User: A glycine sits in a helix, ringed by hydrophobic side chains, at this site on the DUF1450 domain-containing protein from Peribacillus. I want to compare minibinder variants against it.

Target: MMKNLLSKVFSKKAKIQIEFCQNNLDRFLNEQTVADYGKFLTNPRIQYKEYECLSECKLCKKTPYAKVNGHVLSGKDSQDLLNKLHDELK

Starting binder: MSEEDAFEIISYFERLKAVEDRREFIRLMKRLLKLLLILAEIDPMVERVYGSAAFVYYSIKKGDSKPSRYRNRLQNIINFVRNYWLN

Folding the sequences together gives this model.
């Protein structure tokens, strides 16, 4: 009885808010990684939002990025960013 | 998947490109994802089509974008299906 309650508590992880800029996605997302992003977004912990602009215009043209719980996370390319996003779920 | 399956999948994505109503787009995408999951059990390469379609589905379902936002992504999926199964 106690084990089921404790297991439920230990297995529940906080939801993570991830925000993308649409222009950034269009610029940096490619055919090699788009499917993997789709699979990543199926995780129920993820609260996903996509906006036309996240007010990071300088960064938006320079490198793929997301905001994770309001904090900017960027990568060298779309795969590097995805790897870092996976790390956020750990 | 067969060439006939590939033509049907492409036709489905072409239909989605013409949908303007957000709720209808989401409904049709959901049905398409179910079909792609079934086909992926037979042909693992369909998993790539499923992942790309899932990205579109979760983007519009969880956001406030119009279906027209995804026309280029849908066309890229069509191109992949055509190139891989119909080339």
């Amino acid at each position: 009885m106690m084990k089921n309650l404790l297991s439920k508590v230990f297995s529940k992880k906080a939801k993570i808010q991830i925000e993308f800029c649409q222009n950034n996605l269009d610029r940096f997302l490619n055919e090699q990684t788009v499917a993997d992003y789709g699979k990543f977004l199926t995780n129920p912990r993820i609260q996903y939002k996509e906006y036309e602009c996240l007010s990071e215009c300088k960064l938006c043209k320079k490198t793929p990025y997301a905001k994770v719980n309001g904090h900017v996370l960027s990568g060298k390319d779309s795969q590097d960013l995805l790897n870092k996003l996976h790390d956020e779920l750990k | 998947m067969s060439e006939e399956d590939a033509f049907e999948i492409i036709s489905y994505f072409e239909r989605l490109k013409a949908v303007e109503d957000r709720r209808e787009f989401i409904r049709l995408m959901k049905r398409l994802l179910k079909l792609l999951l079934i086909l992926a059990e037979i042909d693992p390469m369909v998993e790539r089509v499923y992942g790309s379609a899932a990205f579109v589905y979760y983007s519009i379902k969880k956001g406030d974008s119009k279906p027209s936002r995804y026309r280029n992504r849908l066309q890229n999926i069509i191109n992949f299906v055509r190139n891989y199964w119909l080339n």

Advisor: The structures and outcomes here are all predictions from models, and none has been tested by experiment.

User: The first step is S52M/R69T/R73V. Binder S52 in helix 3 grazes target V34 and A35. In helix 4, R69 forms salt bridges with target D26 and E50, and R73 with E50. Verdict?

Advisor: Predicted to be detrimental. No reliable binding pose emerges. Losing both positive charges beside an acidic patch is a plausible cause, though the mutations cannot be separated.

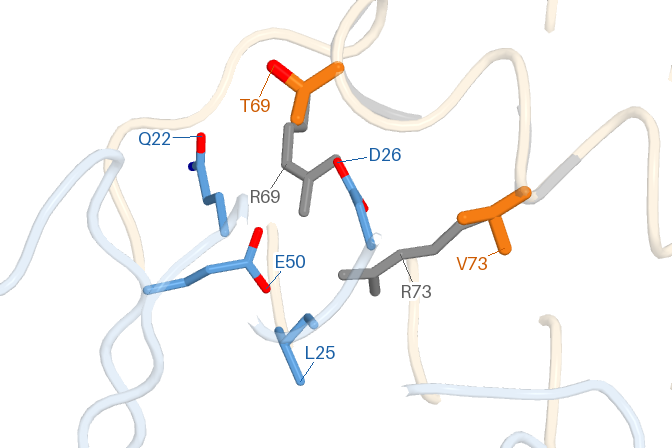
R69T/R73V overlaid on the earlier pose, with old side chains gray, new ones orange and target Q22, D26 and E50 blue. Only one of the repeated predictions is pictured each time, with dashes for its possible hydrogen bonds; only those that persist from model to model count as bonds in the text.

User: Besides its salt bridges, binder R69 rests against target Q22 and hydrogen-bonds to its backbone. Does R69Y alone lose or gain affinity?

Advisor: It loses predicted affinity, and its placement is uncertain. Neutral tyrosine presumably cannot replace arginine's pairing with the carboxylates.

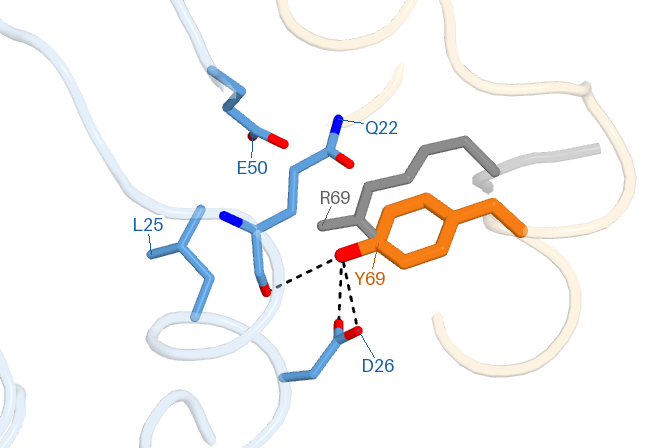
R69Y beside target Q22, D26 and E50.

User: Binder A54 in helix 3 just brushes target G38. Explain whether A54Y gains or loses affinity.

Advisor: It is predicted to lose affinity, with no dependable pose. Glycine lets a neighbouring helix approach closely, probably leaving too little room for a ring.

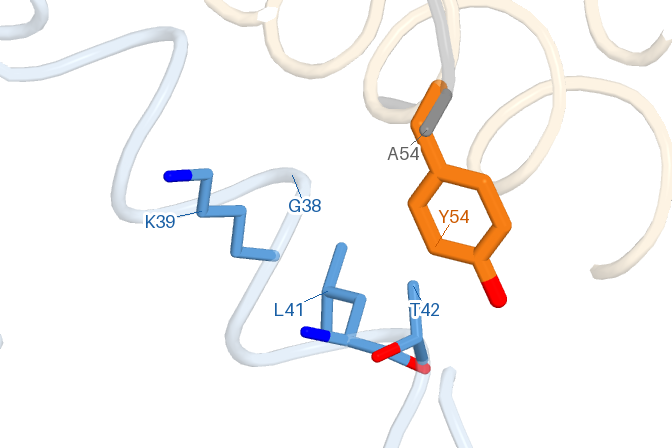
A54Y overlaid on the earlier pose near target G38, L41 and T42.

User: Is F55R/R69K/N76S likely to hurt? Binder F55 in helix 3 nestles among target L25, L29, V34, Y37, G38, L41 and Y48. R69 pairs with the acidic patch, and N76 in helix 4 skims target E31.

Advisor: Yes, it is expected to hurt, and no convincing complex forms. Putting a charge into that hydrophobic patch is the likeliest of several possible causes.

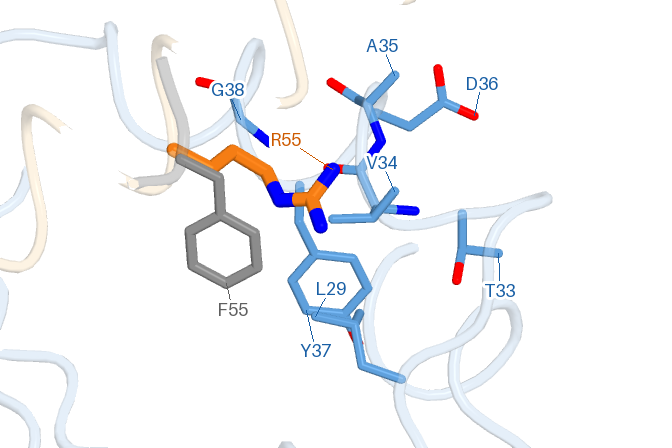
F55R superimposed on the earlier pose near target L29, V34 and Y37.

User: Binder Y58 in helix 3 leans on target T42. Verdict on Y58Q?

Advisor: Strongly beneficial in the prediction, making this the best design so far. Q58 lies against target L41, and binder R73 gains a hydrogen bond to the backbone of target L29, while F55 loses target Y37 and G38. The binder may settle differently, but these contacts do not explain so large a gain.

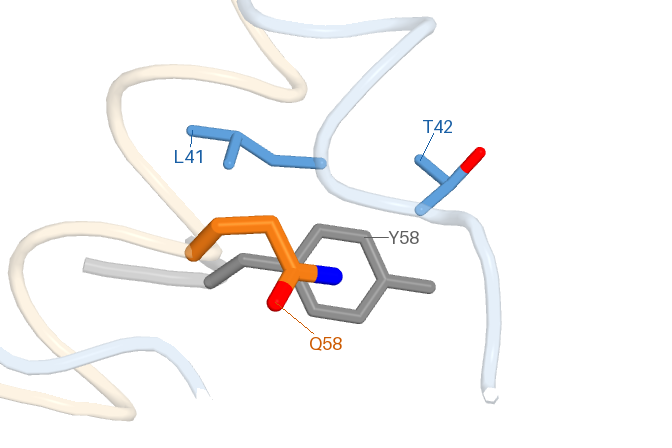
Y58Q beside target L41 and T42.

User: With Q58 carried forward, does F55K/S65N/R69K lose or gain affinity? Binder F55 now touches target L29, V34 and L41, loop residue S65 hydrogen-bonds to target Q22, and R69 bridges target D26 and E50.

Advisor: It loses much of its predicted affinity and cannot be placed reliably. Burying a charge at position 55 is again suspect, although the other mutations may contribute.

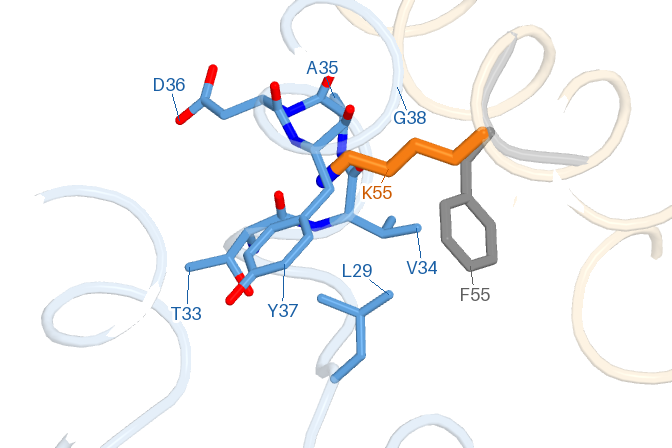
F55K overlaid on the earlier pose near target L29, V34 and Y37.

User: Explain whether F55T/Q58L/R73Y gains or loses affinity. Binder F55 and Q58 share target L41, while R73 now bonds to the backbone of target L25 and L29 and pairs with E31.

Advisor: Computed affinity falls sharply, with no trustworthy pose. Threonine may underfill the hydrophobic patch, and tyrosine cannot keep the salt bridge.

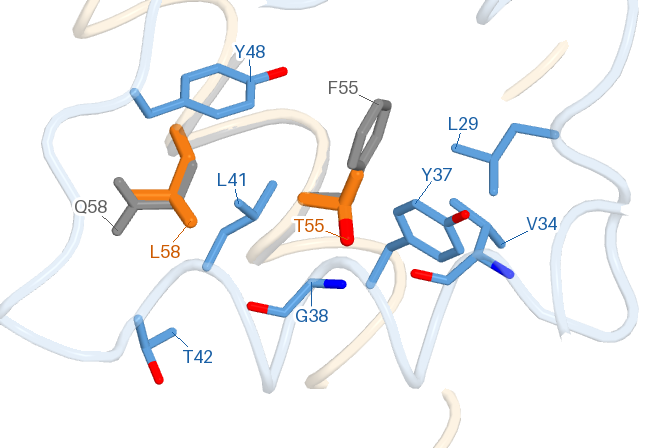
F55T/Q58L laid onto the earlier pose near target V34, L41 and T42.

User: Is S65T likely to hurt, given binder S65's hydrogen bond to target Q22?

Advisor: Yes, the predicted damage is large. T65 only grazes Q22. Binder Q58 loses target L41, R73 loses target L29 but pairs with D26, and F55 regains target Y37 and G38. Threonine keeps the hydroxyl, but its extra methyl may turn that group away or shift the loop.

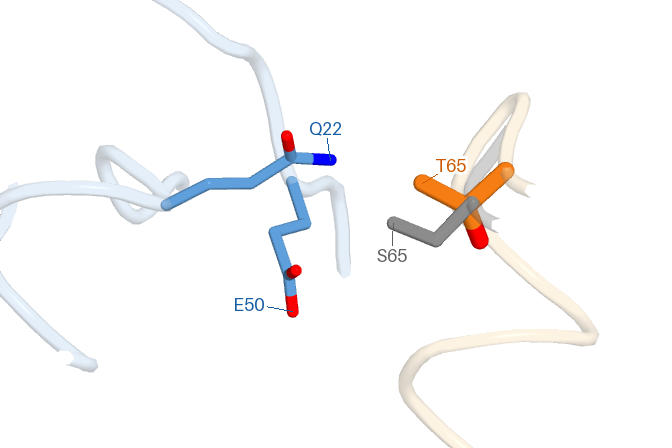
S65T beside target Q22 and E50.

User: In binder helix 3, G51 skims target V34, A35, G38 and K39, F55 fills the hydrophobic patch, and S59 hydrogen-bonds to target E50. Verdict on G51Y/F55K/S59F?

Advisor: Predicted to be severely detrimental, with no clear docking position. Crowding, a buried charge and a lost hydrogen bond could each play a part.

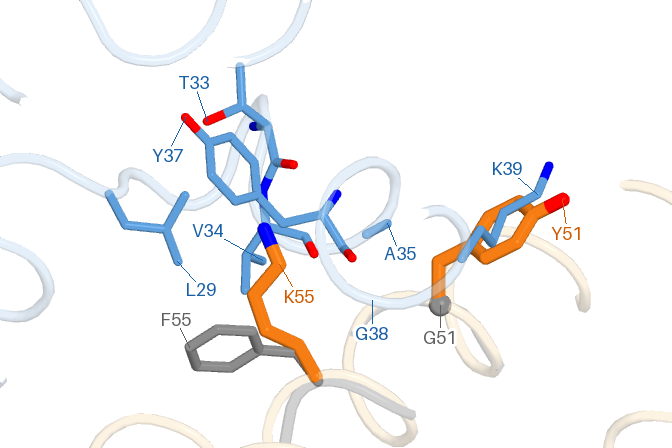
G51Y/F55K overlaid on the earlier pose near target V34, A35 and G38.

User: Binder loop residue G63 lightly touches target E50. Does G63S lose or gain affinity?

Advisor: Modelled affinity drops steeply, and S63 makes no lasting target contact. The contacts do not explain this, but the loop may need backbone angles that glycine adopts most easily.

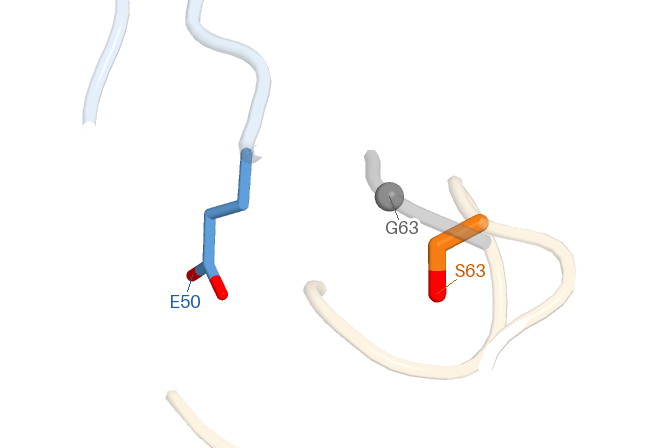
G63S near target E50.

User: Explain whether R48Y/A54Q/R73L gains or loses affinity. Binder R48 in helix 3 grazes target E31 and A35, A54 sits on target G38, and R73 holds target L25, L29 and E31.

Advisor: It loses predicted affinity. Binder Y48 meets target A35, Q54 covers G38 and T42, and L73 only brushes V34. Binder F55 regains target Y37 and G38, and K62 bonds to the L41 backbone, but N76 loses target E31. The added contacts apparently fail to repay the lost polar ones.

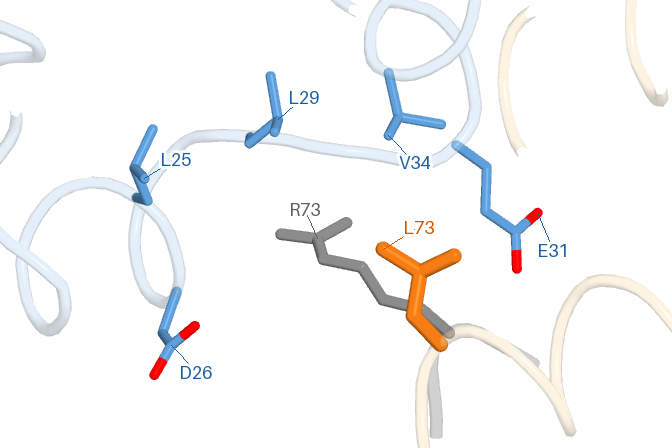
R73L near target L25, L29, E31 and V34.

User: Binder Y50 in helix 3 just reaches target K39 and T42. Is Y50F likely to hurt?

Advisor: Yes, it is predicted to hurt. F50 has no stable target contact. The hydroxyl may help at this polar edge, though no specific bond accounts for the loss.

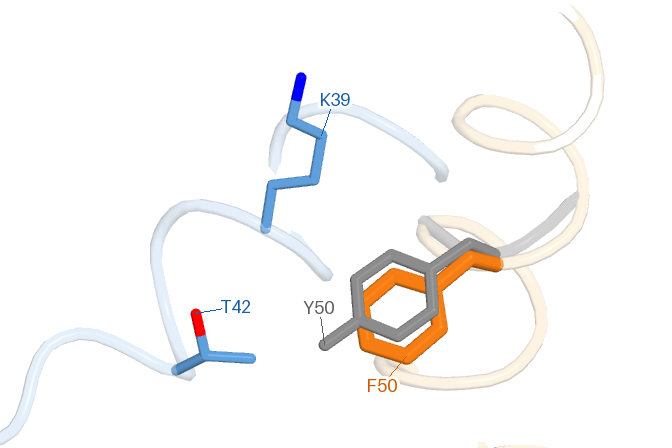
Y50F near target K39 and T42.

User: Binder F55 rests on target L29, V34 and L41, Q58 also meets L41, and R73 pairs with target E31 and bonds to the nearby backbone. Verdict on F55W/Q58V/R73H?

Advisor: Heavily detrimental in the prediction, and the binding mode is left unresolved. Tryptophan may be too bulky for the patch, valine is a poor helix former, and histidine is shorter than arginine and mostly uncharged. Any of these could be responsible.

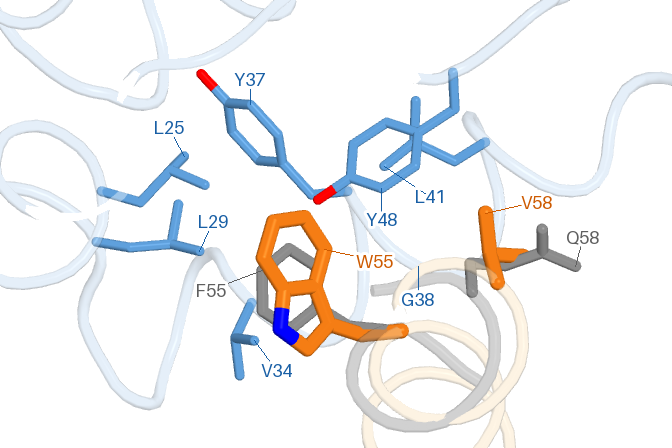
F55W/Q58V near target L29, V34 and L41.

User: Binder Y50 skims target K39 and T42, Q58 touches target L41, and K62 at the end of helix 3 lies against target Y48. Does Y50F/Q58Y/K62G lose or gain affinity?

Advisor: It gains a great deal of predicted affinity and becomes the best design so far. F50 meets target T42, Y58 covers L41 and T42, and G62 forms a backbone-to-backbone hydrogen bond with target E50. Binder F55 adds target F20, Y37 and G38, while R69 loses target E50 and R73 loses L29.

Glycine may let the binder approach the target strand more closely, but this step does not isolate it. Y50F alone is unfavorable, and glutamine beats tyrosine at 58 in the starting binder, so context appears to matter.

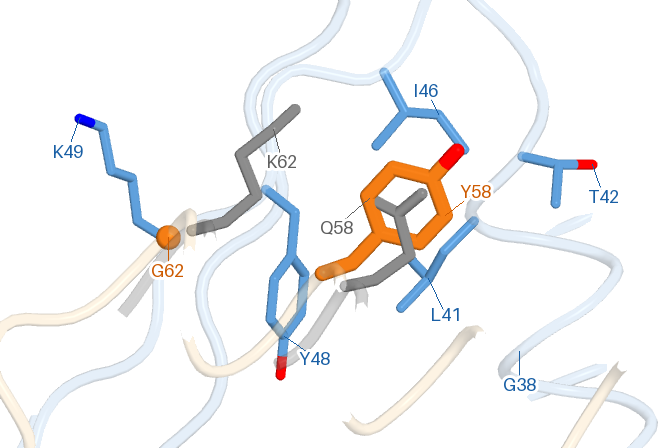
Q58Y/K62G beside target L41, T42, Y48 and K49.

User: With those three mutations carried forward, binder Y58 lies across target L41 and T42. Explain whether Y58L gains or loses affinity.

Advisor: Neither. Predicted affinity is roughly conserved, and the best design so far keeps Y58. Leucine covers the same target residues. Binder R48 now bonds to the backbone of target Q32, rests on A35 and pairs with D36, while binder A54 loses target G38. In this background, an aliphatic side chain seems able to stand in for the ring, although the new R48 contacts could be masking a cost.

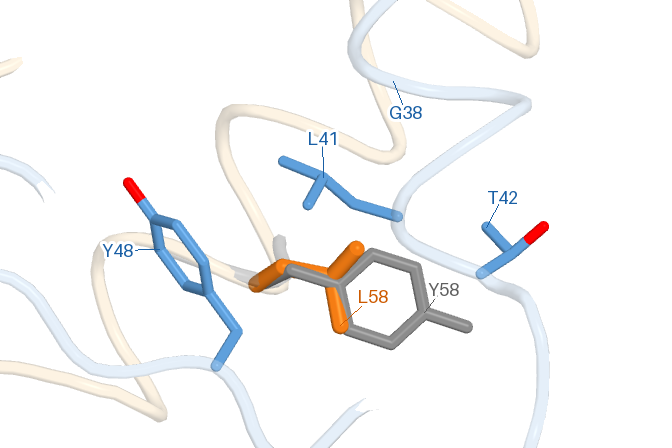
Y58L beside target L41 and T42.

User: Is R48Q/S59D/G62Y likely to hurt? Binder R48 brushes target A35, while S59 and the backbone of G62 both hydrogen-bond to target E50.

Advisor: Yes, it is expected to hurt badly, with no credible arrangement of the complex. Aspartate would put a negative charge beside the target's glutamate, and tyrosine at 62 could block the close approach to the strand. Their separate effects, and that of R48Q, are unknown.

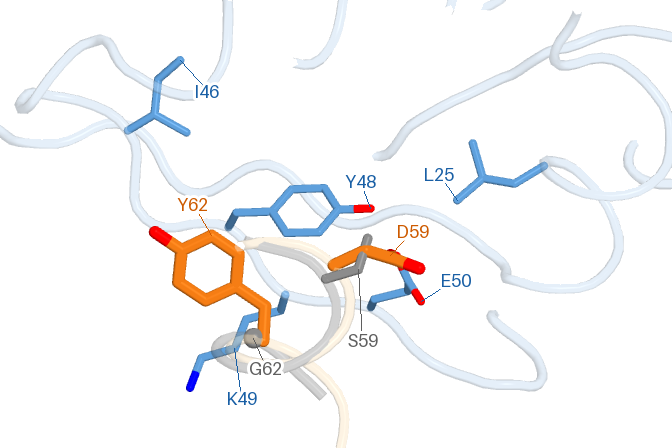
S59D/G62Y overlaid on the earlier pose near target Y48, K49 and E50.

User: Binder Y58 covers target L41 and T42, S59 hydrogen-bonds to target E50, and R73 now forms a salt bridge with that same glutamate. Verdict on Y58R/S59Q/R73E?

Advisor: Predicted to be strongly detrimental, and the binder finds no settled position. Reversing the charge at 73 probably turns attraction to target E50 into repulsion. Glutamine may also be too long for serine's place, and arginine at 58 brings a charge next to hydrophobic target L41.

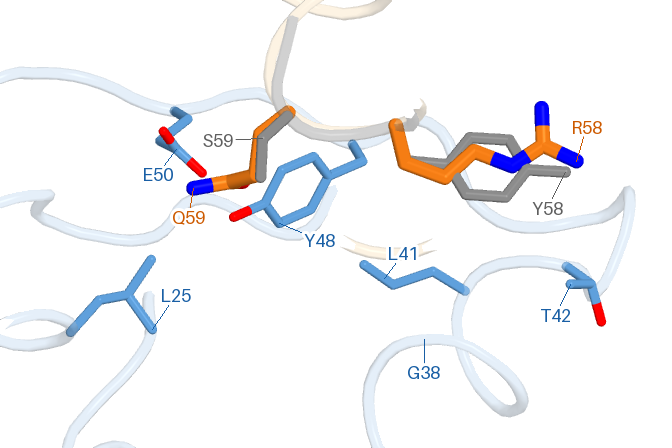
Y58R/S59Q superimposed on the earlier pose near target L41, T42 and E50.

User: Binder Y70 in helix 4 hydrogen-bonds to target E50. Does Y70P lose or gain affinity?

Advisor: It loses computed affinity. P70 keeps no consistent contact with the target. Binder R69 gains a salt bridge with target E50 and R73 one with target D26, but binder F55 loses target F20 and G38. Proline removes the hydroxyl and lacks the backbone NH that a helix uses, so it may also distort helix 4.

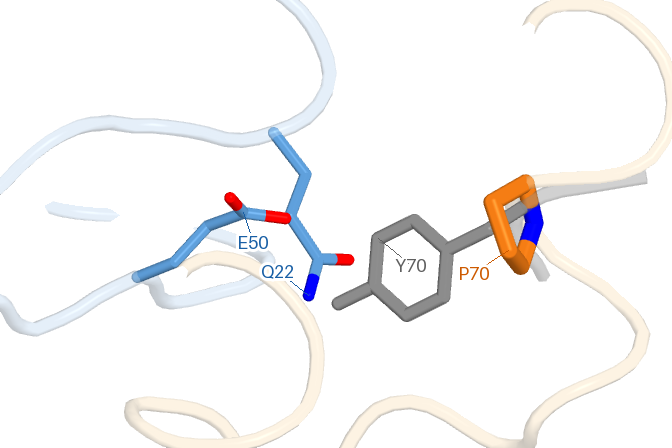
Y70P near target Q22 and E50.

User: Binder E3 in helix 1 has no persistent target contact. Explain whether E3K gains or loses affinity.

Advisor: Neither. Modelled affinity stays about the same, and the mutation is not carried forward. K3 does not engage the target either, so the charge reversal is presumably too distant to matter.

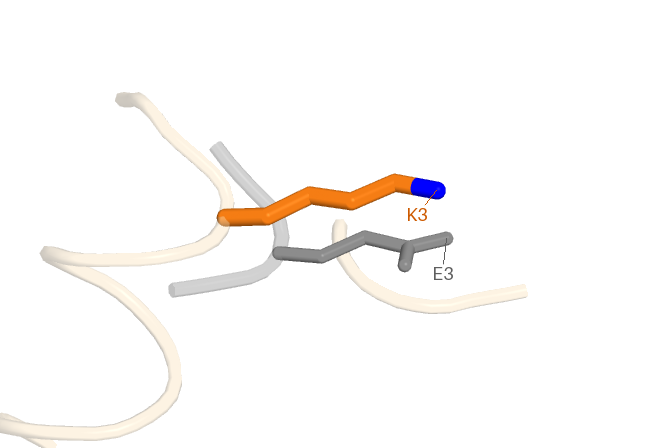
E3K, with no target residue near enough to be drawn.

User: Which design ranks best overall?

Advisor: The one from the Y50F/Q58Y/K62G step. Because that restores the original Y58, it differs from the starting binder only by Y50F/K62G. It is predicted to bind far better than the start, and its interface is modelled with confidence.

Final binder: MSEEDAFEIISYFERLKAVEDRREFIRLMKRLLKLLLILAEIDPMVERVFGSAAFVYYSIKGGDSKPSRYRNRLQNIINFVRNYWLN

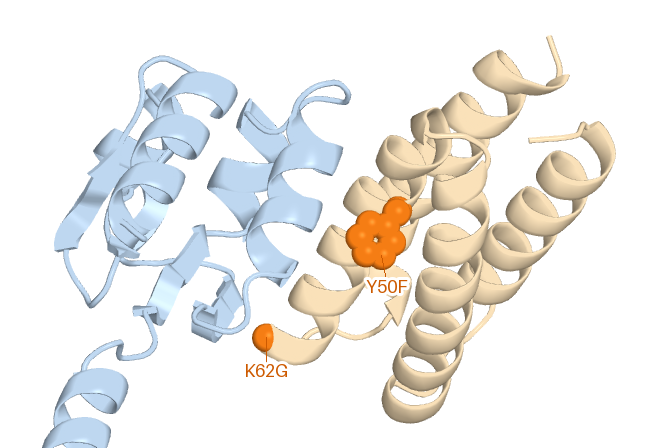
The whole final complex, with the target pale blue, the binder pale orange and the Y50F/K62G changes as orange spheres.

User: What does this target want from a binder?

Advisor: The predictions favor a helix laid across the hydrophobic patch, with binder F55 among target F20, L25, L29, V34, Y37, G38 and L41. Beside it they favor small residues at binder 51 and 54, facing the target helix around G38. In the final background, tyrosine or leucine at 58 covers target L41 and T42, binder F50 rests on T42, and binder E47 pairs with target K39. The preferences at 50 and 58 appear to depend on the rest of the design.

On the polar side, the predictions favor surrounding target E50 with hydrogen bonds from binder S59, Y70 and the backbone of G62, plus a salt bridge from R73. Binder R69 pairs with target D26, and the loop does best with glycine at 63 and serine at 65, the latter bonding to target Q22.

They disfavor a ring at 54, tyrosine at 69, proline at 70 and even the modest enlargements tried in the loop. Replacing F55 or placing acidic side chains near target E50 also looks costly, though that evidence comes only from combined mutations.